Shaping a minibinder against a colicin D immunity domain protein

The target was a colicin D immunity protein domain-containing protein from the bacterial family Intrasporangiaceae, and the sequence used may represent just one domain of it.

Target sequence: MQVYEEMVRDALSELADEDFQRQVWTSLTPSGQSSLEECWERLFDDSGLGAALDGPTEVFGEHPDQCLRELDAALRLVPATASADDVIASDEMGLVRGLAKSTLGHLPD

The site combined a helical surface, rich in acidic side chains, with neighbouring loops and the start of the target's chain. The binder was an 81-residue minibinder that faced it mainly with helices 1 and 4.

Starting design: SGLTQEERIAIRDQIRVIFGEIDFDEFLDEHPHMVDDVDALREYLRNRFGIVSPAVLERLTEVVLKHLEFYRAERERRRRQ

Predicted complex (target, then binder):
């Protein structure tokens, strides 16, 4: 299974970047369109990563793959109905940012 | 668009299962023109996987199309080295 690795790295960078989230996820203008949900969908769905992680072959290696699975699980805990401001401020999103930053550090170049 | 978070997660989980069953290289070899004909792709996916939910079908079609485009671009890049 091929994975769109550039998309994975870009989405992880967005998940790790609180300043970006405060500027873009809270934006009311159409040109600033992104959100936690859209970033999550790019990371695991559009990239093919989610399906690949469920497959028999390692994607980035045992450790980074496990970090990605833990990140996906952490994303499920972020409050579904909270505003963008409340999401960004949440402890759950703080954990997601930390995991995303750590995962980026473990991806092979 | 009006789906709850739980419904979106369920669609994503279903799409991951179906997506993992597709051999994209084989698909491109057997159906090289579907990447340029989204209606044909949608109908193929609906029939192949027995999809009854319009929301699942539309999202799956979008994701599969993006990945077919990715596979085609990667084949071209590898040919150029």
């Amino acid at each position: 299974m091929q994975v769109y690795e550039e998309m994975v790295r870009d989405a992880l960078s967005e998940l790790a970047d609180e300043d970006f989230q405060r500027q873009v996820w809270t934006s009311l203008t159409p040109s600033g369109q992104s959100s936690l949900e859209e970033c999550w969908e790019r990371l695991f769905d559009d990239s093919g990563l989610g399906a690949a992680l469920d497959g028999p072959t390692e994607v980035f290696g045992e450790h980074p793959d496990q970090c990605l699975r833990e990140l996906d699980a952490a994303l499920r805990l972020v409050p579904a109905t909270a505003s963008a401001d409340d999401v960004i401020a949440s402890d759950e999103m703080g954990l997601v940012r930390g995991l995303a930053k750590s995962t980026l550090g473990h991806l092979p170049d | 668009s009006g789906l709850t978070q739980e419904e979106r997660i369920a669609i994503r989980d279903q799409i991951r299962v179906i997506f993992g069953e597709i051999d994209f290289d084989e698909f491109l070899d057997e159906h090289p023109h579907m990447v340029d004909d989204v209606d044909a792709l949608r109908e193929y996916l609906r029939n192949r996987f027995g999809i009854v939910s319009p929301a699942v079908l539309e999202r799956l079609t979008e994701v599969v199309l993006k990945h077919l485009e990715f596979y085609r671009a990667e084949r071209e890049r590898r040919r150029r080295q």

All structures here were computed, and every gain or loss in binding is a prediction rather than a measurement. Each step altered the best design so far, called the baseline, and was compared with it. All changes were made in the binder.

The first step paired Gln5Glu in helix 1 with Glu74His in helix 4, and predicted affinity was lower. Gln5 had rested against the target's Ala80 and hydrogen-bonded to its backbone, while Glu74 only grazed the target's Gln2. The variant could not be placed reliably on the target. Glutamate cannot donate a hydrogen bond as glutamine can, which may have mattered, but neither change was tested alone. Both were dropped.

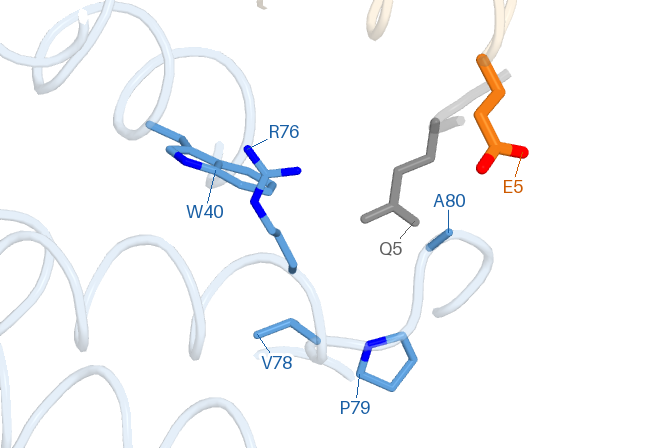
Gln5Glu laid onto the baseline pose near the target's Val78, Pro79 and Ala80, with the old side chain gray, the new one orange and target residues blue. In every panel, a dashed line is a polar contact in that particular model; the text follows the consensus of the predictions, so the two can differ.

His67Leu, in helix 4, came out behind in the prediction. The histidine had made only glancing contact with the target's Gln2, Tyr4, Asp46, Ser47 and Gly48, and with leucine there the model settled on no trustworthy arrangement. Such light contacts did little to explain the loss, and the baseline kept its histidine.

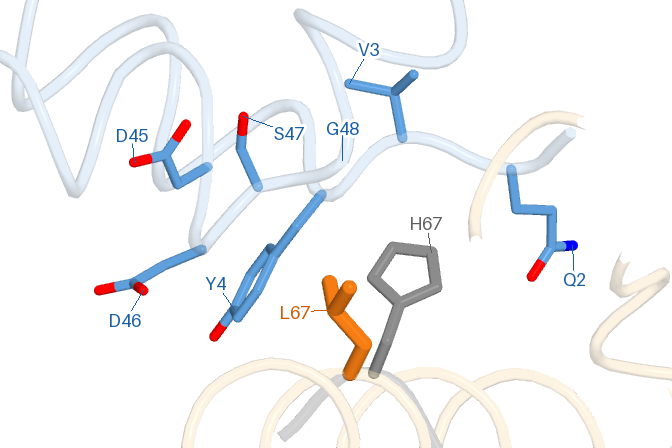
His67Leu overlaid on the baseline pose beside the target's Gln2, Tyr4, Asp46, Ser47 and Gly48.

Combining His67Leu with Tyr71Ser, a turn further along helix 4, gave a poorer predicted binder. Tyr71 had lain against the target's Gln2 and hydrogen-bonded to its backbone, a reach that serine is probably too short to match. The binding position was again uncertain, and since His67Leu had already lost ground alone, the serine's share was unclear. Neither was kept.

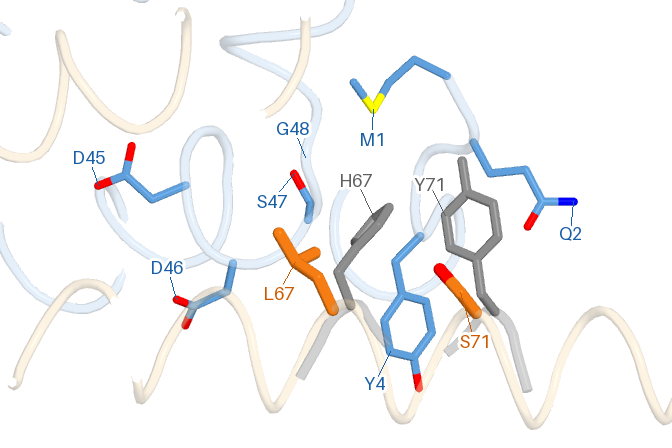
His67Leu and Tyr71Ser superimposed on the baseline pose, with the target's Met1, Gln2, Tyr4 and Asp46.

With Lys66Glu, also in helix 4, predicted affinity fell. The lysine had formed a salt bridge with the target's Asp46, and the variant yielded no dependable model of the complex. Reversing the charge plausibly turned attraction into repulsion, so the lysine stayed.

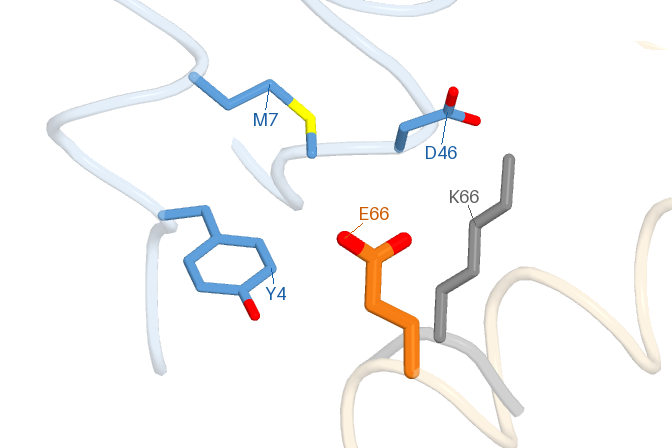
Lys66Glu with the target's Tyr4, Met7 and Asp46.

Phe19Met, in helix 1, came out ahead in the prediction. Phenylalanine had pressed against the target's Met1, Gly48 and Ala51, whereas methionine kept only the contact with Met1. The contacts offered no clear reason for the gain, though a flexible hydrophobic chain may have fitted more easily than a rigid ring. Met19 entered the baseline.

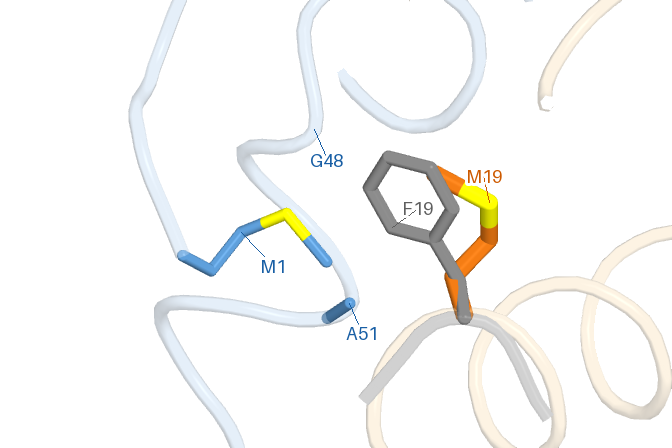
Phe19Met beside the target's Met1, Gly48 and Ala51.

The next step, Met19Trp together with Phe70Ser in helix 4, produced a much poorer predicted binder. Met19 had touched the target's Met1, and Phe70 had covered its Gln2 and Tyr4. Afterwards the binder's placement was in doubt. Tryptophan may have crowded one spot, or serine may have left the other bare, but the two effects could not be separated. The pair was discarded.

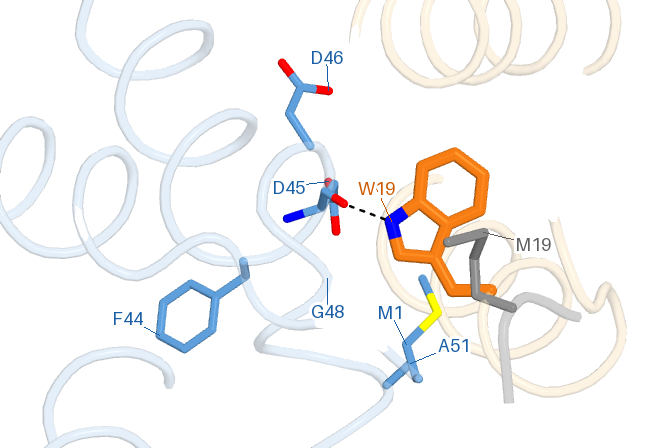
Met19Trp with the target's Met1, Phe44, Asp46, Gly48 and Ala51.

Predicted affinity was lower with Arg16Gln in helix 1. The arginine had lain against the target's Phe44 and Gly50 and formed salt bridges with Asp45 and Asp72, though it also sat near the positively charged Arg76. Glutamine kept the Gly50 contact and offered Asp45 only a hydrogen bond. The binder's Arg12 picked up a salt bridge to Asp72, drawing near Arg76 itself, but this apparently did not make up for losing a long, positive side chain between the aspartates. Arg16 was retained.

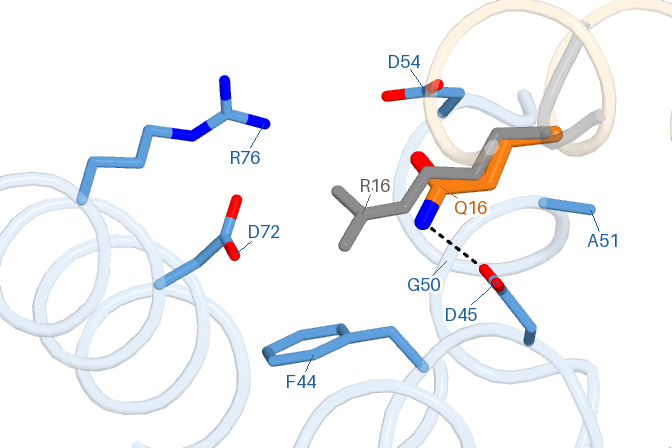
Arg16Gln among the target's Phe44, Asp45, Gly50, Asp72 and Arg76.

Gly20Leu and Glu21Gln, neighbours in helix 1, together made a better predicted binder. Glycine, which has no side chain, had only skimmed the target's Met1 and Ala51, while leucine settled against Ala51, Asp54 and Gly55. Position 21 had no lasting contact before or after. The added packing was a plausible source of the gain, although removing a negative charge near an acidic target could also have helped. Both changes were carried forward.

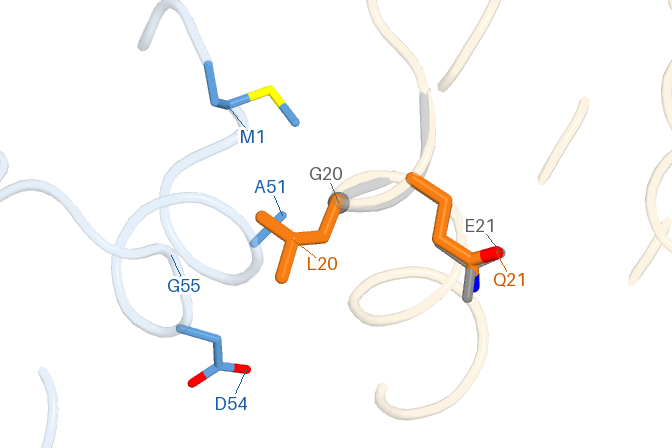
Gly20Leu and Glu21Gln, with the target's Met1, Ala51, Asp54 and Gly55.

Arg12Leu, in helix 1, came out far behind in the prediction. In this baseline the arginine formed salt bridges with the target's Glu37 and Asp45 while lying against Trp40, and without it no convincing complex emerged. Arginine can lay its long chain on an aromatic ring and still deliver a charge at the tip. Leucine offers only the greasy part, which seemingly was not enough, and Arg12 stayed.

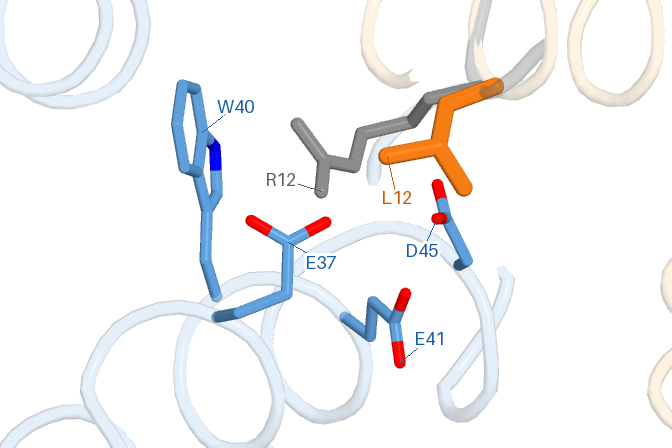
Arg12Leu laid onto the baseline pose next to the target's Glu37, Trp40, Glu41 and Asp45.

Phe70Pro left predicted affinity about the same. Proline still touched the target's Tyr4 but gave up Gln2, and the binder's His67 and Tyr71 lost their backbone hydrogen bonds to Gly48 and Gln2. In exchange, the binder's Gln5 bonded to the backbone of Arg76, its Arg59 paired with Asp45, and His67 met Met1. Proline tends to disturb helices, so this may have been a small repositioning whose gains and losses cancelled. The baseline kept Phe70.

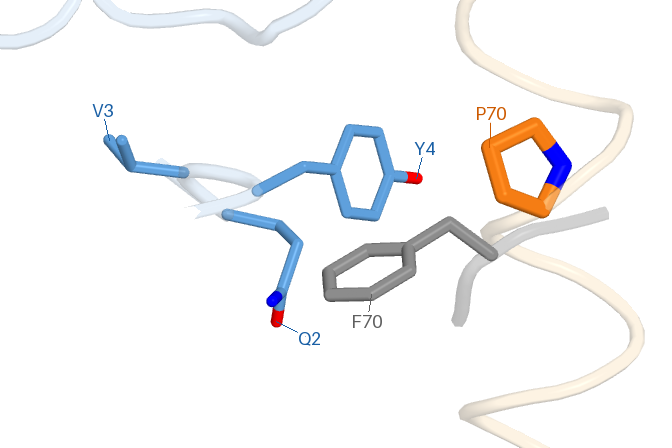
Phe70Pro against the target's Gln2, Val3 and Tyr4.

Leu20Gln with Asp25Asn, the latter in helix 2, was a poorer predicted binder. Glutamine stayed against the target's Ala51 and Asp54 and even hydrogen-bonded to their backbones, but it no longer reached Gly55. The binder's Gln5 also lost its bond to the backbone of Val78. Position 25 made no consistent contact in either form. The result suggested that this patch preferred hydrophobic cover to extra hydrogen bonds, though Asp25Asn could not be ruled out as a cause. Neither change was adopted.

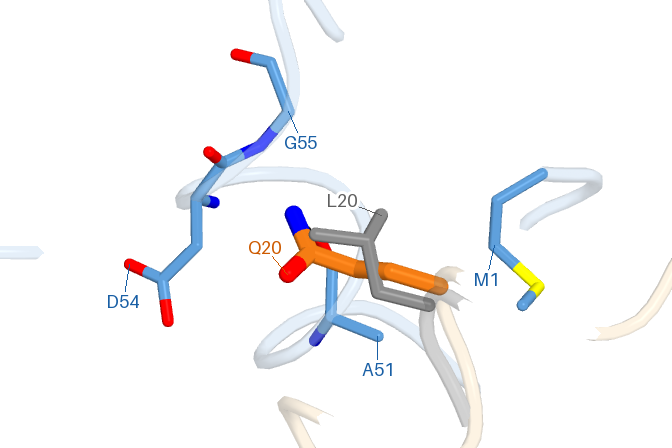
Leu20Gln near the target's Met1, Ala51, Asp54 and Gly55.

With Val63Ala in helix 4, predicted affinity was much higher. Both side chains sat against the target's Asp45, so the differences lay elsewhere. The binder's Arg59 gained a salt bridge to Asp45, and its Gln5 gained hydrogen bonds to the backbones of Arg76 and Ala80. Meanwhile the binder's Ile9 left Trp40, Arg12 stopped packing against Asp45, and His67 lost its bond to Gly48. Alanine is smaller and suits a helix better than branched valine, and it may have let helix 4 seat more comfortably over the aspartate. Ala63 joined the baseline.

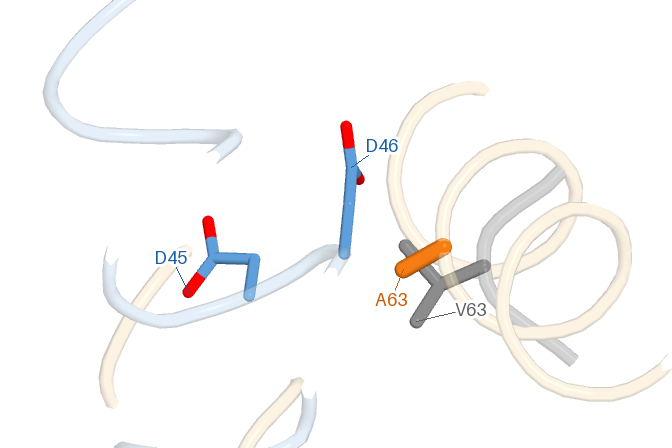
Val63Ala facing the target's Asp45 and Asp46.

Ile9Leu in helix 1, combined with His67Leu, came out ahead in the prediction. Ile9 had been touching only the target's Arg76, and leucine reached Trp40 as well. His67 had by now been resting on Met1 and hydrogen-bonding to the backbones of Gln2, Asp46 and Ser47, while its replacement simply leaned on Ser47. The binder's Met19 also lost touch with Met1. Since His67Leu alone had been unfavourable on the starting design, either Leu9 outweighed its cost or the intervening changes had altered what position 67 needed. Both leucines were kept.

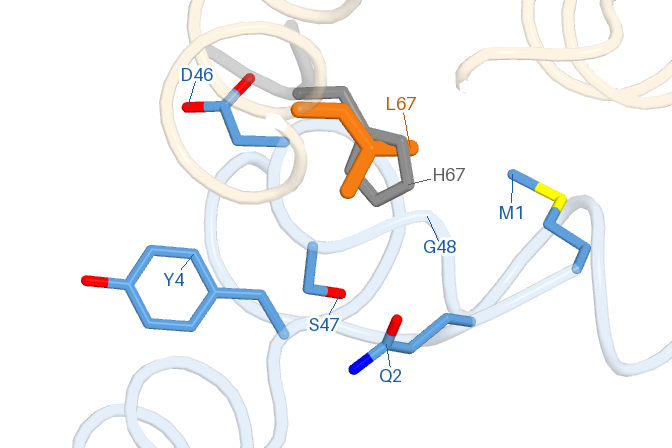
His67Leu with the target's Met1, Gln2, Asp46, Ser47 and Gly48.

Predicted affinity dropped sharply with Leu9Phe and Ala63Lys. Phenylalanine touched the target's Trp40 and Arg76, just as leucine had. Lysine spread from Asp45 to form salt bridges with Glu41 and Asp46, and the binder's Lys66 also paired with Asp46. However, the binder's Arg59 lost its Glu41 contact and its bridge to Asp45, Arg12 lost its bond to the backbone of Glu37, and Glu62 ended up near the like-charged Glu41. Crowding at position 63 would fit the earlier benefit of alanine, but the larger residue at 9 could also have contributed. Despite the new salt bridges, both changes were rejected.

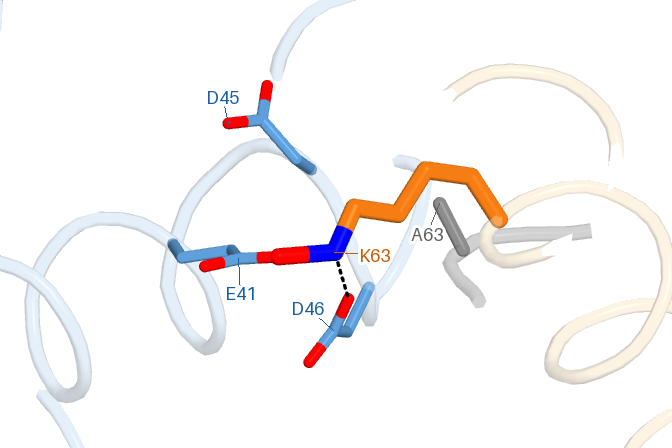
Ala63Lys among the target's Glu41, Asp45 and Asp46.

Tyr71Leu came out behind in the prediction. The tyrosine had both lain against the target's Gln2 and hydrogen-bonded to its backbone, whereas leucine, shorter and lacking a hydroxyl, hardly reached it. The binder's Phe70 slipped off Gln2 too, Ala63 left Asp45, and Arg12 lost its Glu37 backbone bond. New contacts from the binder's Asp25 to Gln2 and Met19 to Met1 apparently did not compensate, and Tyr71 remained.

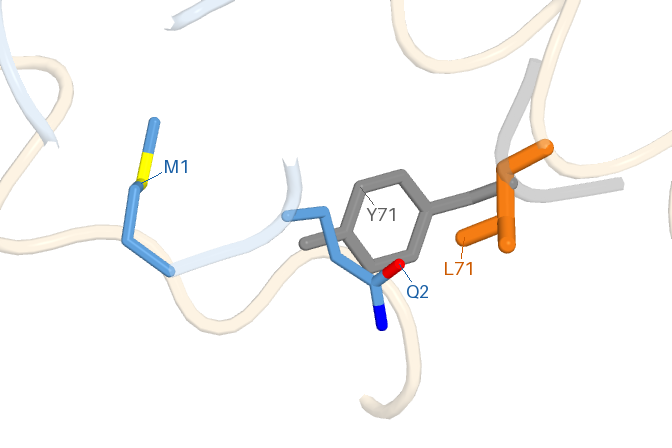
Tyr71Leu next to the target's Met1 and Gln2.

Phe70Leu made a much poorer predicted binder. Leucine touched the same target residues as phenylalanine, namely Gln2, Val3 and Tyr4. Elsewhere the binder's Leu67 gained contact with Gly48, while Ala63 left Asp45 and Arg12 lost its Glu37 backbone bond. These shifts did not readily account for so large a drop. Nor could an aromatic ring simply be essential, given that proline had been tolerated in an earlier baseline. Phe70 stayed.

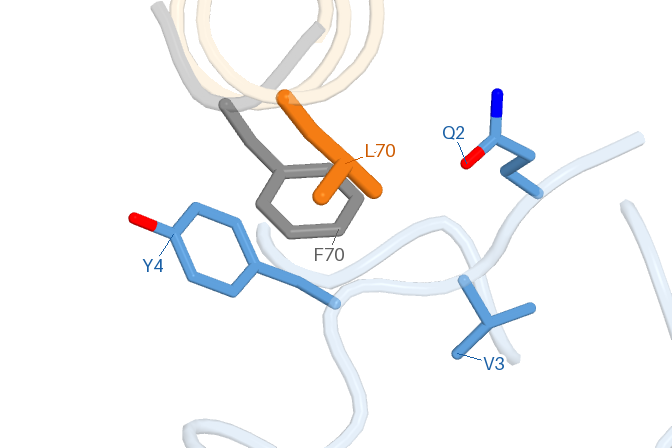
Phe70Leu against the target's Gln2, Val3 and Tyr4.

Arg78Lys, near the end of helix 4, came out roughly level in the prediction. The arginine's hydrogen bond to the target's Gln2 gave way to a faint touch, and the binder's Glu62 moved near the like-charged Glu41. That bond at the edge of the interface seemed to count for little, and the baseline was left unchanged.

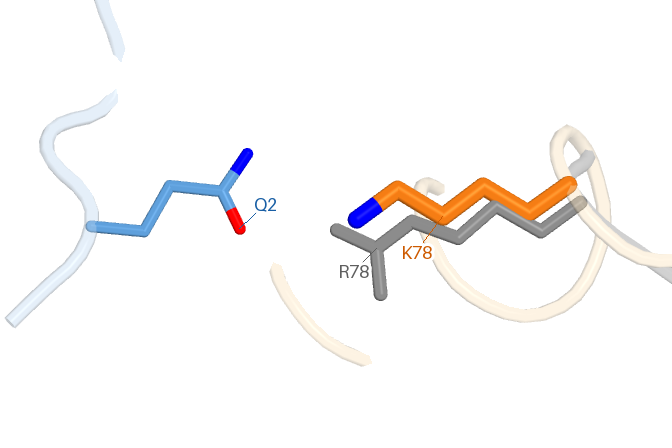
Arg78Lys near the target's Gln2.

The best design overall carried Ile9Leu, Phe19Met, Gly20Leu, Glu21Gln, Val63Ala and His67Leu. Its predicted affinity was much higher than that of the starting design, and its interface was modelled with confidence.

Final design: SGLTQEERLAIRDQIRVIMLQIDFDEFLDEHPHMVDDVDALREYLRNRFGIVSPAVLERLTEAVLKLLEFYRAERERRRRQ

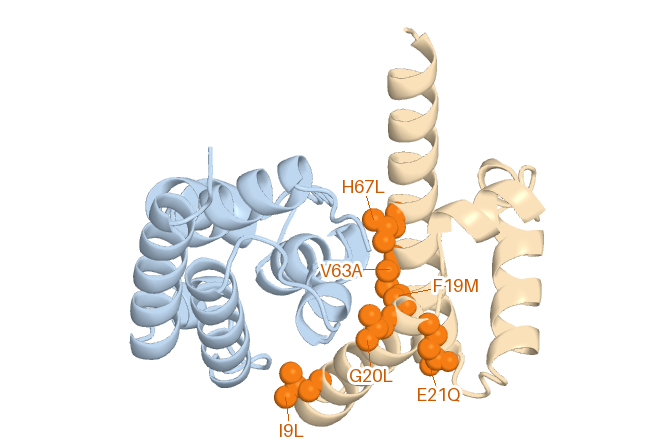
The whole final complex, with the target pale blue, the binder pale orange and the side chains that differ from the start as orange spheres.

Against this target, the predictions favored positive side chains over the acidic surface. The binder's Arg12 served the target's Glu37 and Asp45 while lying on Trp40, Arg16 spanned Asp45 and Asp72, and Lys66 faced Asp46. The binder's Arg59 and Asp13, never varied, added salt bridges to the acidic cluster and to Arg76 respectively. Close by, position 63 did best as a small alanine over Asp45.

Around those charges, the favored designs had leucine at 9 against the target's Trp40 and Arg76, leucine at 20 over Ala51 and Gly55, and glutamine at 5 bonding to the backbone around Val78, though each was tested only in paired changes. Methionine was preferred at 19, and Phe70 and Tyr71 covered the start of the target's chain, while the verdict on Leu67 depended on its context. The predictions argued against removing the charge at 12 or 16, reversing it at 66, putting leucine at 70 or 71, and adding bulk at 63, even when that bulk brought salt bridges of its own.